# Fitting a helical minibinder to the sheet and loops of ribosomal protein L17

A surface of β-strands and proline-bearing loops poses a mixed chemical problem. Its nonpolar side chains invite a partner to cover them, but among them lie arginines and backbone groups that pay a price for losing contact with water. The site considered here, on the bacterial 50S ribosomal protein L17, is such a surface, and the binder is a 93-residue helical miniprotein.

Target sequence: MRHQRRKRVNLNRGRRIGVFTSLLKGLVDNGRVVASEARIRQVQRTAEKLITLAKAKDLAGQRRIISVLKDQELTRKLVNEIAPRYAERPGGYTRLLKLPPREGDGCPLALLVFLP

Starting binder: QNAKMFFEILKILLEYAIRSKNPKYYFKQIYEQIKEEFKVWGVDPKIQKEFDKVLDKSENDPSSIYKKFKQFFKNFGGPNFKDFNPEDFEDDQ

A model of the two together, with the target as the first chain:
């Protein structure tokens, strides 16, 4: 039992490995996401790249999006519902807003949203 | 419609601001970050002018700010807010 971390590994691995991916998925699913400012800056760069890939609507781009999001359904949403909004826009699909620090630890927070 | 997104963003910003130690200050500071984007989105200038009035008249108090902006949202067709309950913004869920 102590050699095996199956219970803890599954829980910890999913949460730890998926933190960045989970934020990206939340942005795609809800159109907005809140996290630490540092994480949001990273999410913004990746989200902008994913939208540019999604606009091409080709198989290679969709494979790359799936490799990042690890979610076929959200990839379809990005390609078919979100990216078409930006067909005539070369970039600037998202906006980062600085929020008040988190009360408990004073962590700088930010909101990331898709622009209309 | 861009007005719907404007109000959704403002609601989120308000909720984070009223959790802070200085809600009036933070709400103003966050709004200043995006107010030019709202103009680009075509948000009615009358709505932004009224936002400024309501914020200026607000006390630096979570209940006062929340109530005033709940009414502001109602006046302009924004999303509904539930009534202010300070426990909703602390740890009573």
């Amino acid at each position: 039992m102590r050699h095996q971390r199956r219970k803890r590994v599954n829980l910890n691995r999913g949460r730890r490995i998926g933190v960045f991916t989970s934020l990206l998925k939340g942005l795609v699913d809800n159109g907005r996401v809140v996290a630490s400012e540092a994480r949001i800056r990273q999410v913004q760069r990746t989200a902008e790249k994913l939208i540019t890939l999604a606009k091409a609507k080709d198989l290679a781009g969709q494979r790359r999006i799936i490799s990042v999001l690890k979610d076929q359904e959200l990839t379809r949403k990005l390609v078919n519902e979100i990216a078409p909004r930006y067909a005539e826009r070369p970039g600037g699909y998202t906006r980062l807003l600085k929020l008040p620090p988190r009360e408990g630890d004073g962590c700088p927070l930010a909101l990331l949203v898709f622009l209309p | 419609q861009n007005a719907k997104m404007f109000f959704e963003i403002l609601k989120i910003l308000l909720e984070y601001a009223i959790r802070s130690k200085n809600p009036k200050y933070y709400f103003k500071q966050i709004y200043e970050q995006i107010k030019e984007e709202f103009k680009v989105w075509g948000v009615d200038p009358k709505i932004q002018k009224e936002f400024d009035k309501v914020l200026d008249k607000s006390e630096n108090d979570p209940s006062s700010i929340y109530k005033k902006f709940k009414q502001f949202f109602k006046n302009f067709g924004g999303p509904n807010f539930k009534d202010f309950n300070p426990e909703d913004f602390e740890d009573d869920q």

All structures and binding outcomes here come from computation, not measurement. Each round applies a set of mutations to the best design so far and is judged against that design.

## Helices 1 and 2 against the target

Round 1 tests Y16D+Y26F. In helix 1 of the binder, Tyr16 covers the target's Val34, Leu99 and Leu109, while Tyr26 in helix 2 rests on its Pro100 and Pro101. In predicted binding, the pair is a large step backward, and it is dropped. The variant cannot be placed reliably on the target. A carboxylate facing three nonpolar side chains is the likelier cause, since Phe26 keeps its aromatic ring.

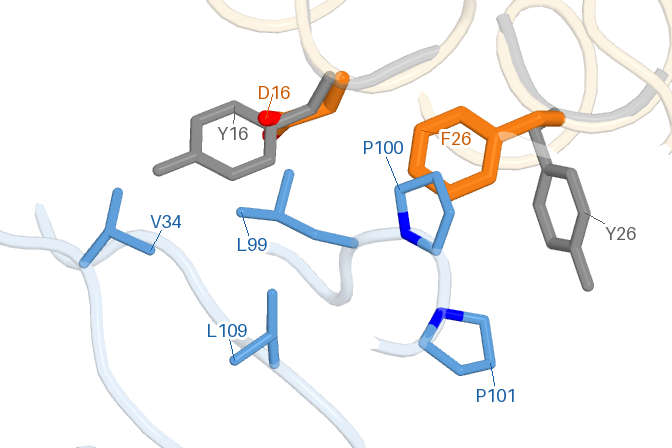
Y16D+Y26F overlaid on the earlier pose near target Val34, Leu99, Pro100, Pro101 and Leu109, with old side chains gray, new ones orange and target residues blue. In every panel, a dashed line is a polar contact in that particular model; the text follows the consensus of the predictions, so the two can differ.

Round 2 introduces I9V+R19H+W41Y. In helix 1, Ile9 meets the target's Val113 and Arg19 grazes its Glu103; in helix 2, Trp41 lies against its Leu115 and Pro116. Given these mutations, the binder is predicted to bind far worse, so they are discarded. No dependable complex emerges. Two nonpolar anchors shrink at once, which may explain the loss, though neither is tested alone.

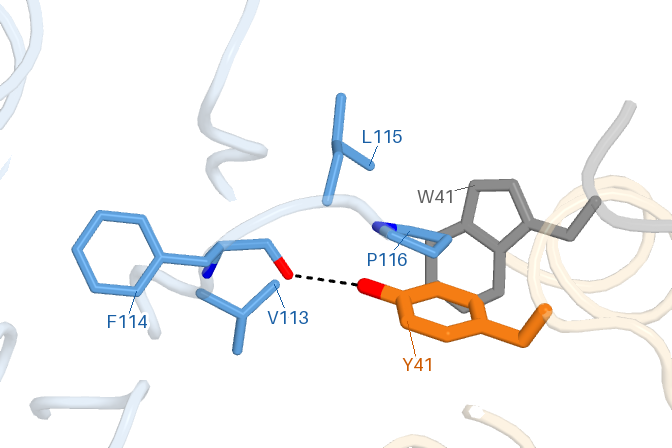
W41Y beside target Val113, Phe114, Leu115 and Pro116.

Round 3 combines E8T+Y16A+A17V, all in helix 1. Glu8 forms a salt bridge with the target's Arg32, Tyr16 covers the Val34 patch, and Ala17 just reaches target Pro100. The predictions suggest this variant may well bind more tightly, and it becomes the best design so far.

The pose shifts. Thr8 leans on Arg32 without a salt bridge, and Ala16 and Val17 both meet Pro100. Binder Met5, Ile9 and Leu13 gain contacts with target Gly31, Leu111 and Leu99, respectively, while binder Asn2 withdraws from Pro116 and binder Ile30 from Leu99 and Pro100. Removing the bulky tyrosine plausibly lets helix 1 settle along the sheet, but the three mutations share the credit.

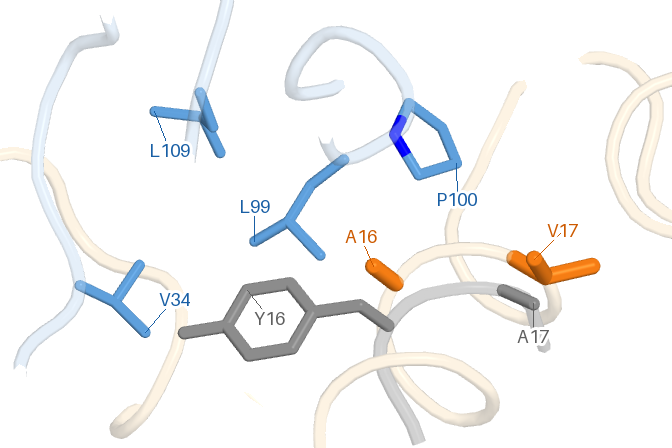
Y16A+A17V with target Val34, Leu99, Pro100 and Leu109.

Round 4 makes E37A+S64N. Glu37, in helix 2, touches the target's Leu97 and forms a salt bridge with its Arg95; Ser64, in helix 4, lies off the interface. The computed outcome is positive for binding, and both mutations are carried forward. Neither new residue holds a lasting contact, but binder Gln33 regains a hydrogen bond to the backbone of target Lys98 that it had at the start. Perhaps the smaller residue at 37 helps helix 2 seat itself.

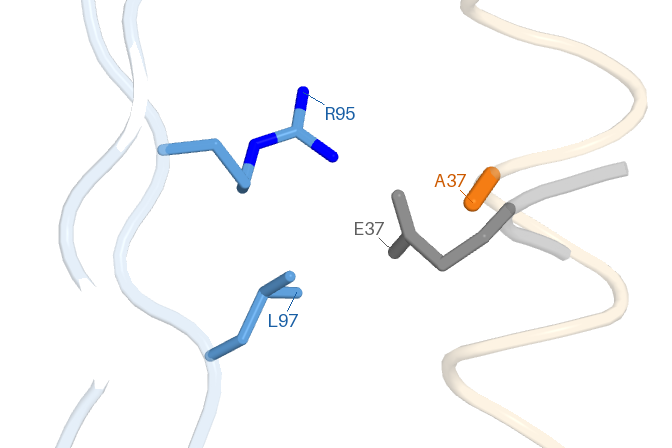
E37A next to target Arg95 and Leu97.

Round 5 tests M5E+I12L+Q29W. In helix 1, Met5 contacts the target's Gly31 and Arg32, and Ile12 sits between its Arg32 and Leu111. Gln29, in helix 2, has no regular partner. For modelled binding this is a major setback, and the set is rejected. The binder finds no convincing placement. A new charge at 5, a reshaped side chain at 12 or added bulk at 29 could each be responsible.

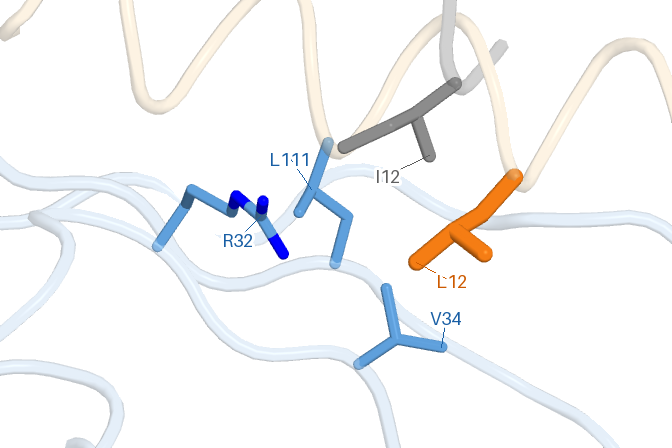
I12L overlaid on the earlier pose, with target Arg32, Val34 and Leu111.

## The binder's tail and the helical contacts

Round 6 applies F89S+E90R+D92E to the binder's C-terminal tail. Phe89 brushes the target's Val34 and Leu99, and Glu90 its Val34. Asp92 touches target Ala35 and pairs with Arg39 and Arg102. With these mutations the binder is expected to bind about as well as before, and they are not adopted. None of the new residues stays in contact with the target. Salt bridges from an exposed, probably mobile tail may be worth little, because water competes for both charges.

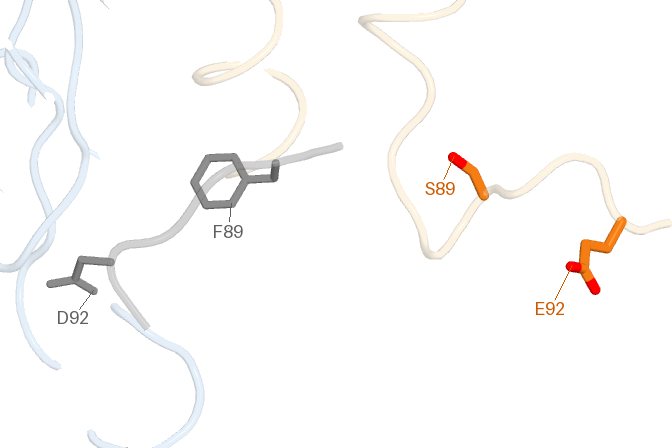
D92E+F89S, with the old binder overlaid on the new pose and no target residue near enough to draw.

Round 7 introduces N2F+Q33V+Q93E. Asn2, in helix 1, skims the target's Pro116, and Gln93 at the tail's end has no fixed partner. Gln33 lies along target Leu97 and Lys98 and hydrogen-bonds to the Lys98 backbone. As modelled, the variant may well bind far less tightly, and it is set aside. No trustworthy binding mode appears. Valine cannot make that side-chain hydrogen bond and is less at home in a helix, making Q33V the leading suspect.

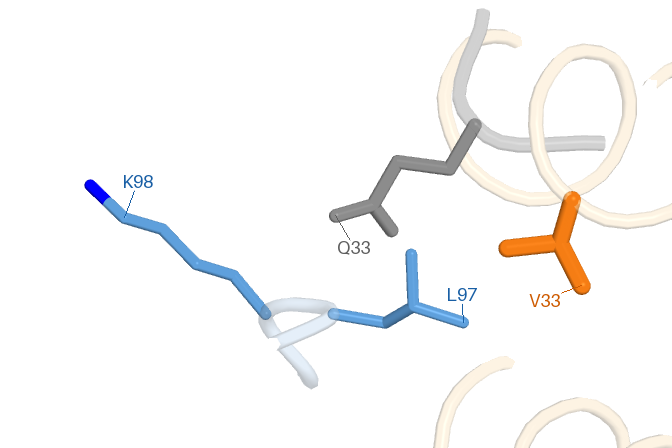
Q33V overlaid on the earlier pose, with target Leu97 and Lys98.

Round 8 pairs I12E+Y26H. Ile12 spans the target's Arg32 and Leu111, and Tyr26 covers its Pro100 and Pro101. The computed result is strongly negative for binding, so neither mutation is kept. His26 still meets both prolines, and Glu12 even forms a salt bridge with Arg32. However, both position 12 and binder Ile9 lose Leu111. The ion pair apparently fails to repay the lost nonpolar burial, though the smaller, more polar ring at 26 may also cost something.

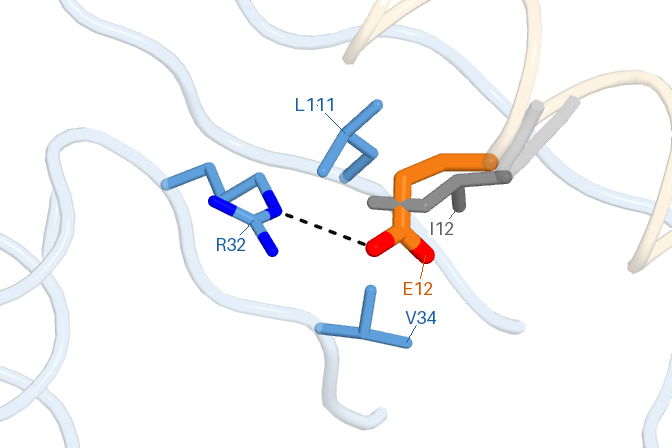
I12E among target Arg32, Val34 and Leu111.

Round 9 makes P45K+E90D+D91P. Pro45, in helix 3, lies off the interface. In the tail, Glu90 grazes the target's Val34, and Asp91 its Val34 and Arg102. In predicted binding, this is an improvement, and all three mutations enter the best design so far. Lys45 and Asp90 have no persistent partners, whereas Pro91 nestles against target Arg102 and Leu109. Proline offers a nonpolar ring and restricts the backbone, which could steady the tail, although its effect is not isolated.

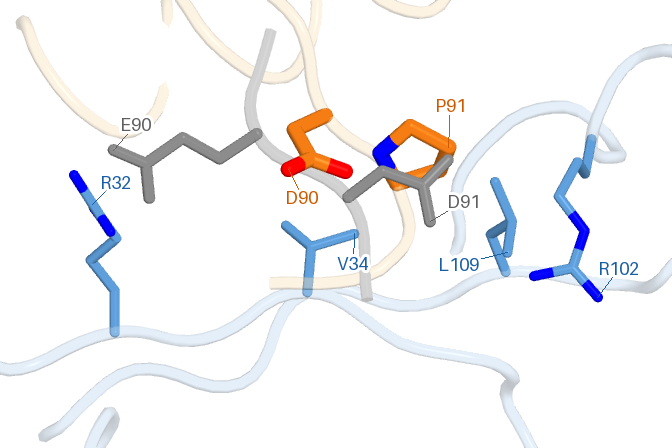
D91P+E90D near target Arg32, Val34, Arg102 and Leu109.

## The proline loop and the target's C-terminal end

Round 10 tests N2G+Y25K+V40D. Asn2 lightly touches the target's Pro116; in helix 2, Val40 rests on that proline and Tyr25 has no regular partner. So altered, the binder is predicted to bind worse, and the set is dropped. Asp40 trades Pro116 for target Leu115 and a salt bridge with Arg95. Gly2 and Lys25 make no lasting contact, and binder Phe89 loses target Leu99. The new salt bridge may not offset the lost nonpolar contacts.

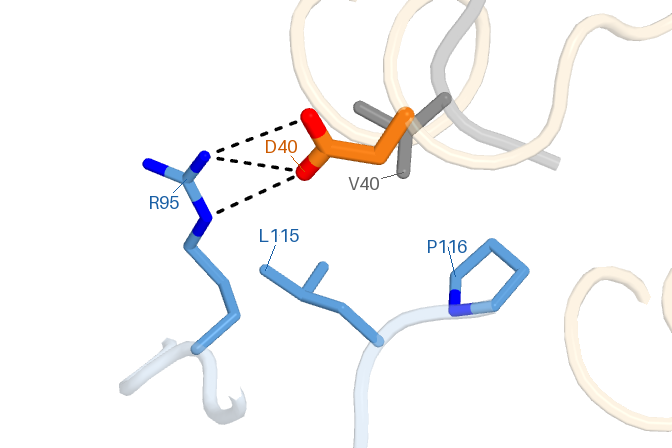
V40D with target Arg95, Leu115 and Pro116.

Round 11 combines A16W+W41L+P91L. Ala16 meets the target's Pro100, Trp41 spreads over its Val113, Leu115 and Pro116, and Pro91 contacts its Arg102 and Leu109. By prediction, the variant may well bind far more weakly, and it is discarded. Its position on the target is unresolved. All three replacements are nonpolar, so shape is a plausible culprit: tryptophan may crowd the proline loop, while leucine cannot cover as much as the indole at 41.

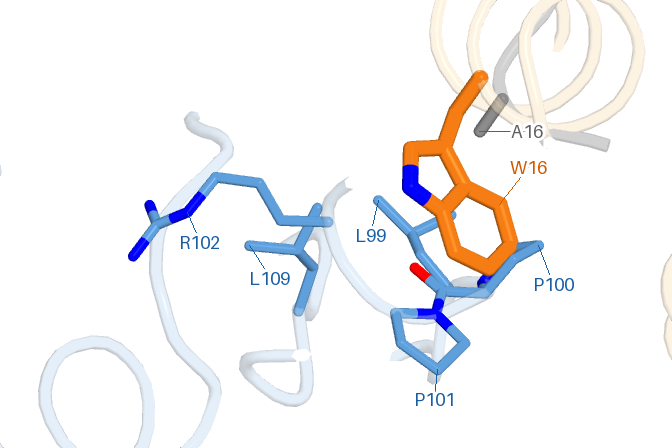
A16W overlaid on the earlier pose, with target Leu99, Pro100, Pro101, Arg102 and Leu109.

Round 12 introduces A16I+I30Q+W41I. Ala16 and Trp41 start from those same contacts, and Ile30, in helix 2, just reaches the target's Lys98. The computed effect on binding is sharply negative, and nothing is retained. Again no credible complex forms. As in round 11, position 16 grows while 41 shrinks, so their effects cannot be separated, and a polar residue at 30 might also loosen the binder's own fold.

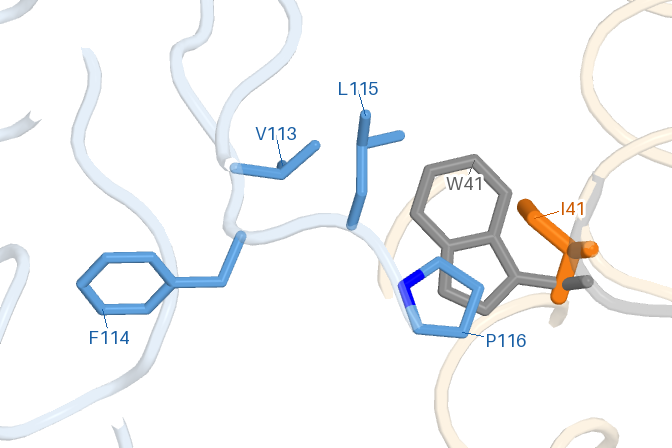
W41I overlaid on the earlier pose, with target Val113, Phe114, Leu115 and Pro116.

Round 13 applies V17W+Y26F+V40L. Val17 contacts the target's Pro100, Tyr26 its Pro100 and Pro101, and Val40 its Pro116. In modelled binding, this is a step backward, and it is not kept. Phe26 preserves both proline contacts, but Trp17 only skims Pro100, and Leu40 only brushes target Leu115 and Pro116. Larger side chains make poorer contact here, suggesting that compact valines fit these spots better.

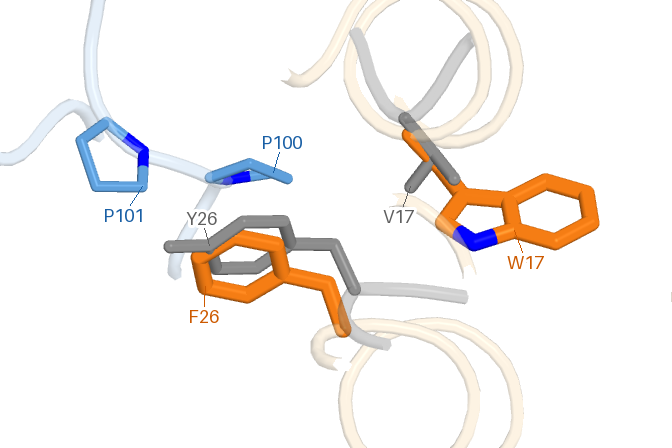
Y26F+V17W beside target Pro100 and Pro101.

Round 14 pairs V40D+W41F. These neighbors in helix 2 both touch the target's Pro116, and Trp41 also covers its Val113 and Leu115. With this pair the binder is expected to bind worse, so it is rejected. Asp40 again engages target Arg95 and Leu115, while Phe41 keeps only Pro116. Binder Asn2 gains Pro116, but binder Glu36 loses its own salt bridge to Arg95, and Phe89 and Pro91 lose target Leu99 and Leu109, respectively. One ion pair seems merely to replace another as nonpolar coverage shrinks.

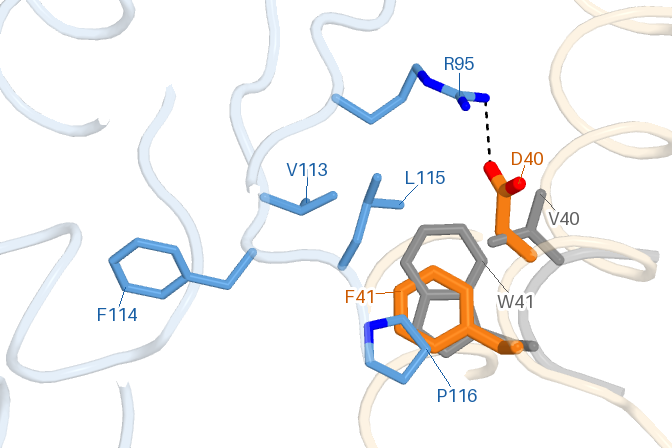
W41F+V40D with target Arg95, Val113, Phe114, Leu115 and Pro116.

Round 15 tests N2G+V40D, changing the residue that grazes target Pro116 and the valine that rests on it. The predictions suggest this variant may well bind less tightly, and it is set aside. Asp40 reaches target Arg95 and Leu115, Gly2 has no partner, and the same two tail contacts vanish. Y25K is thus not needed for a decline like that of round 10. Suspicion falls on the recurring V40D, although it never appears alone.

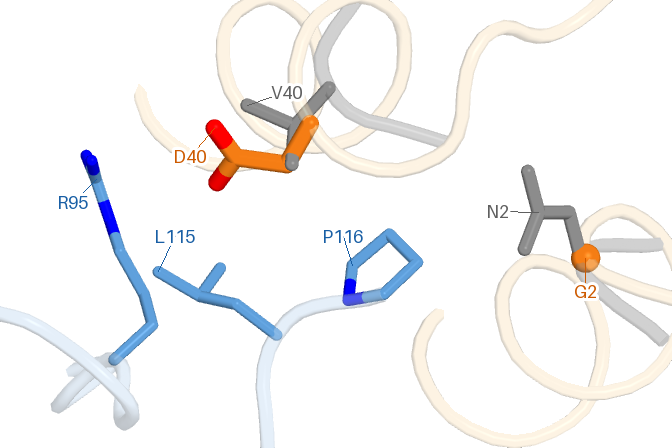
V40D+N2G near target Arg95, Leu115 and Pro116.

## Helix 1 on the sheet

Round 16 combines I9T+V40D. Ile9 lies across the target's Leu111 and Val113, and Val40 contacts its Pro116. The computed outcome is heavily negative for binding, and the pair is dropped. No reliable pose is found. Other variants carrying V40D lose less, which suggests that a shorter, hydroxyl-bearing residue at 9 adds to the damage.

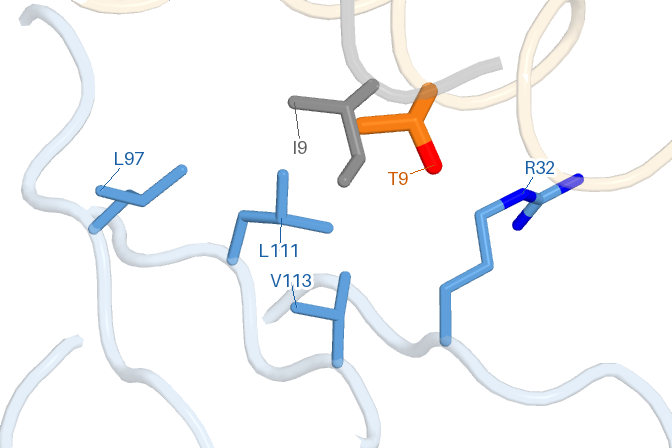
I9T with target Arg32, Leu97, Leu111 and Val113.

Round 17 makes I9T+Y31F. Ile9 starts from the same sheet contacts, while Tyr31, in helix 2, has no regular target partner. In predicted binding, this is a large step backward, and it is not adopted. Thr9 only skims target Leu97, Leu111 and Val113, and Phe31 stays off the interface. Binder Met5 loses target Gly31 and Arg32, and Val40 loses Pro116. Together with round 16, this points to Ile9 as an anchor that also holds neighboring contacts in place.

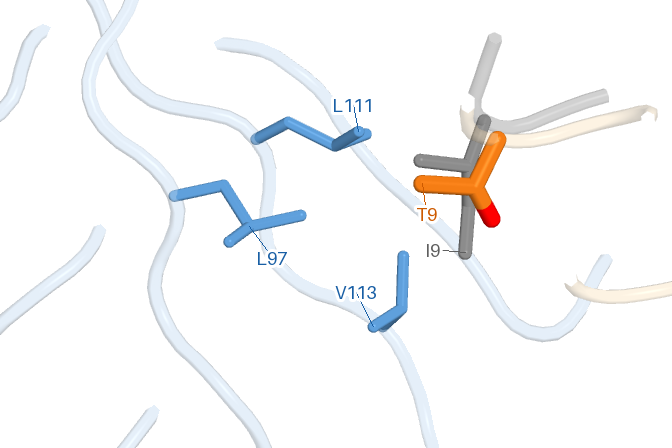
I9T facing target Leu97, Leu111 and Val113.

## What the site asks of a binder

The best design overall is that of round 9, which carries E8T+Y16A+A17V+E37A+P45K+S64N+E90D+D91P. Its modelled interface is confident, and it is predicted to bind far better than the starting design.

Final binder: QNAKMFFTILKILLEAVIRSKNPKYYFKQIYEQIKEAFKVWGVDKKIQKEFDKVLDKSENDPSNIYKKFKQFFKNFGGPNFKDFNPEDFDPDQ

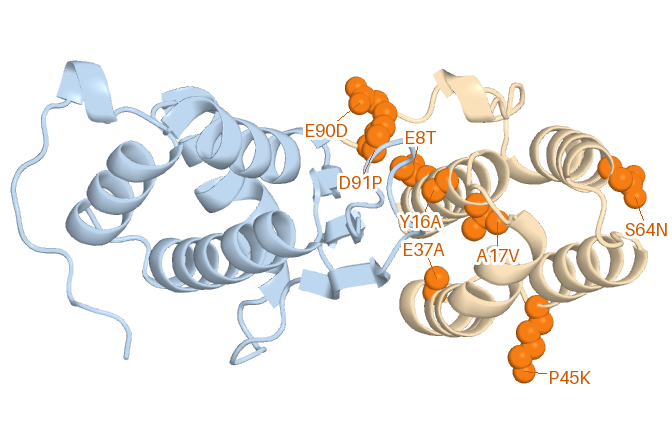
The whole final complex, with the target pale blue, the binder pale orange and side chains that differ from the start as orange spheres.

The predictions favor close nonpolar contact along the target's sheet. Binder Ile9 and Ile12 cover Leu111, Val113 and the stem of Arg32, flanked by Met5 and Leu13. At the target's Pro100 and Pro101, they favor compact residues at binder positions 16 and 17 and an aromatic ring at 26. At its Val113, Leu115 and Pro116, they favor the broad indole of binder Trp41, with valine at 40. Binder Gln33 supplies a hydrogen bond to the target's Lys98 backbone, and a tail proline at 91 fits against its Arg102 and Leu109.

The predictions disfavor smaller or polar residues at 9 and 41, bulk at 16 and 17, and acids at 12 or 40, even when those acids reach an arginine. Because the mutations come in groups, these assignments remain inferences. The recurring pattern is that salt bridges can be given up without predicted harm, while new ones do not make up for lost nonpolar fit.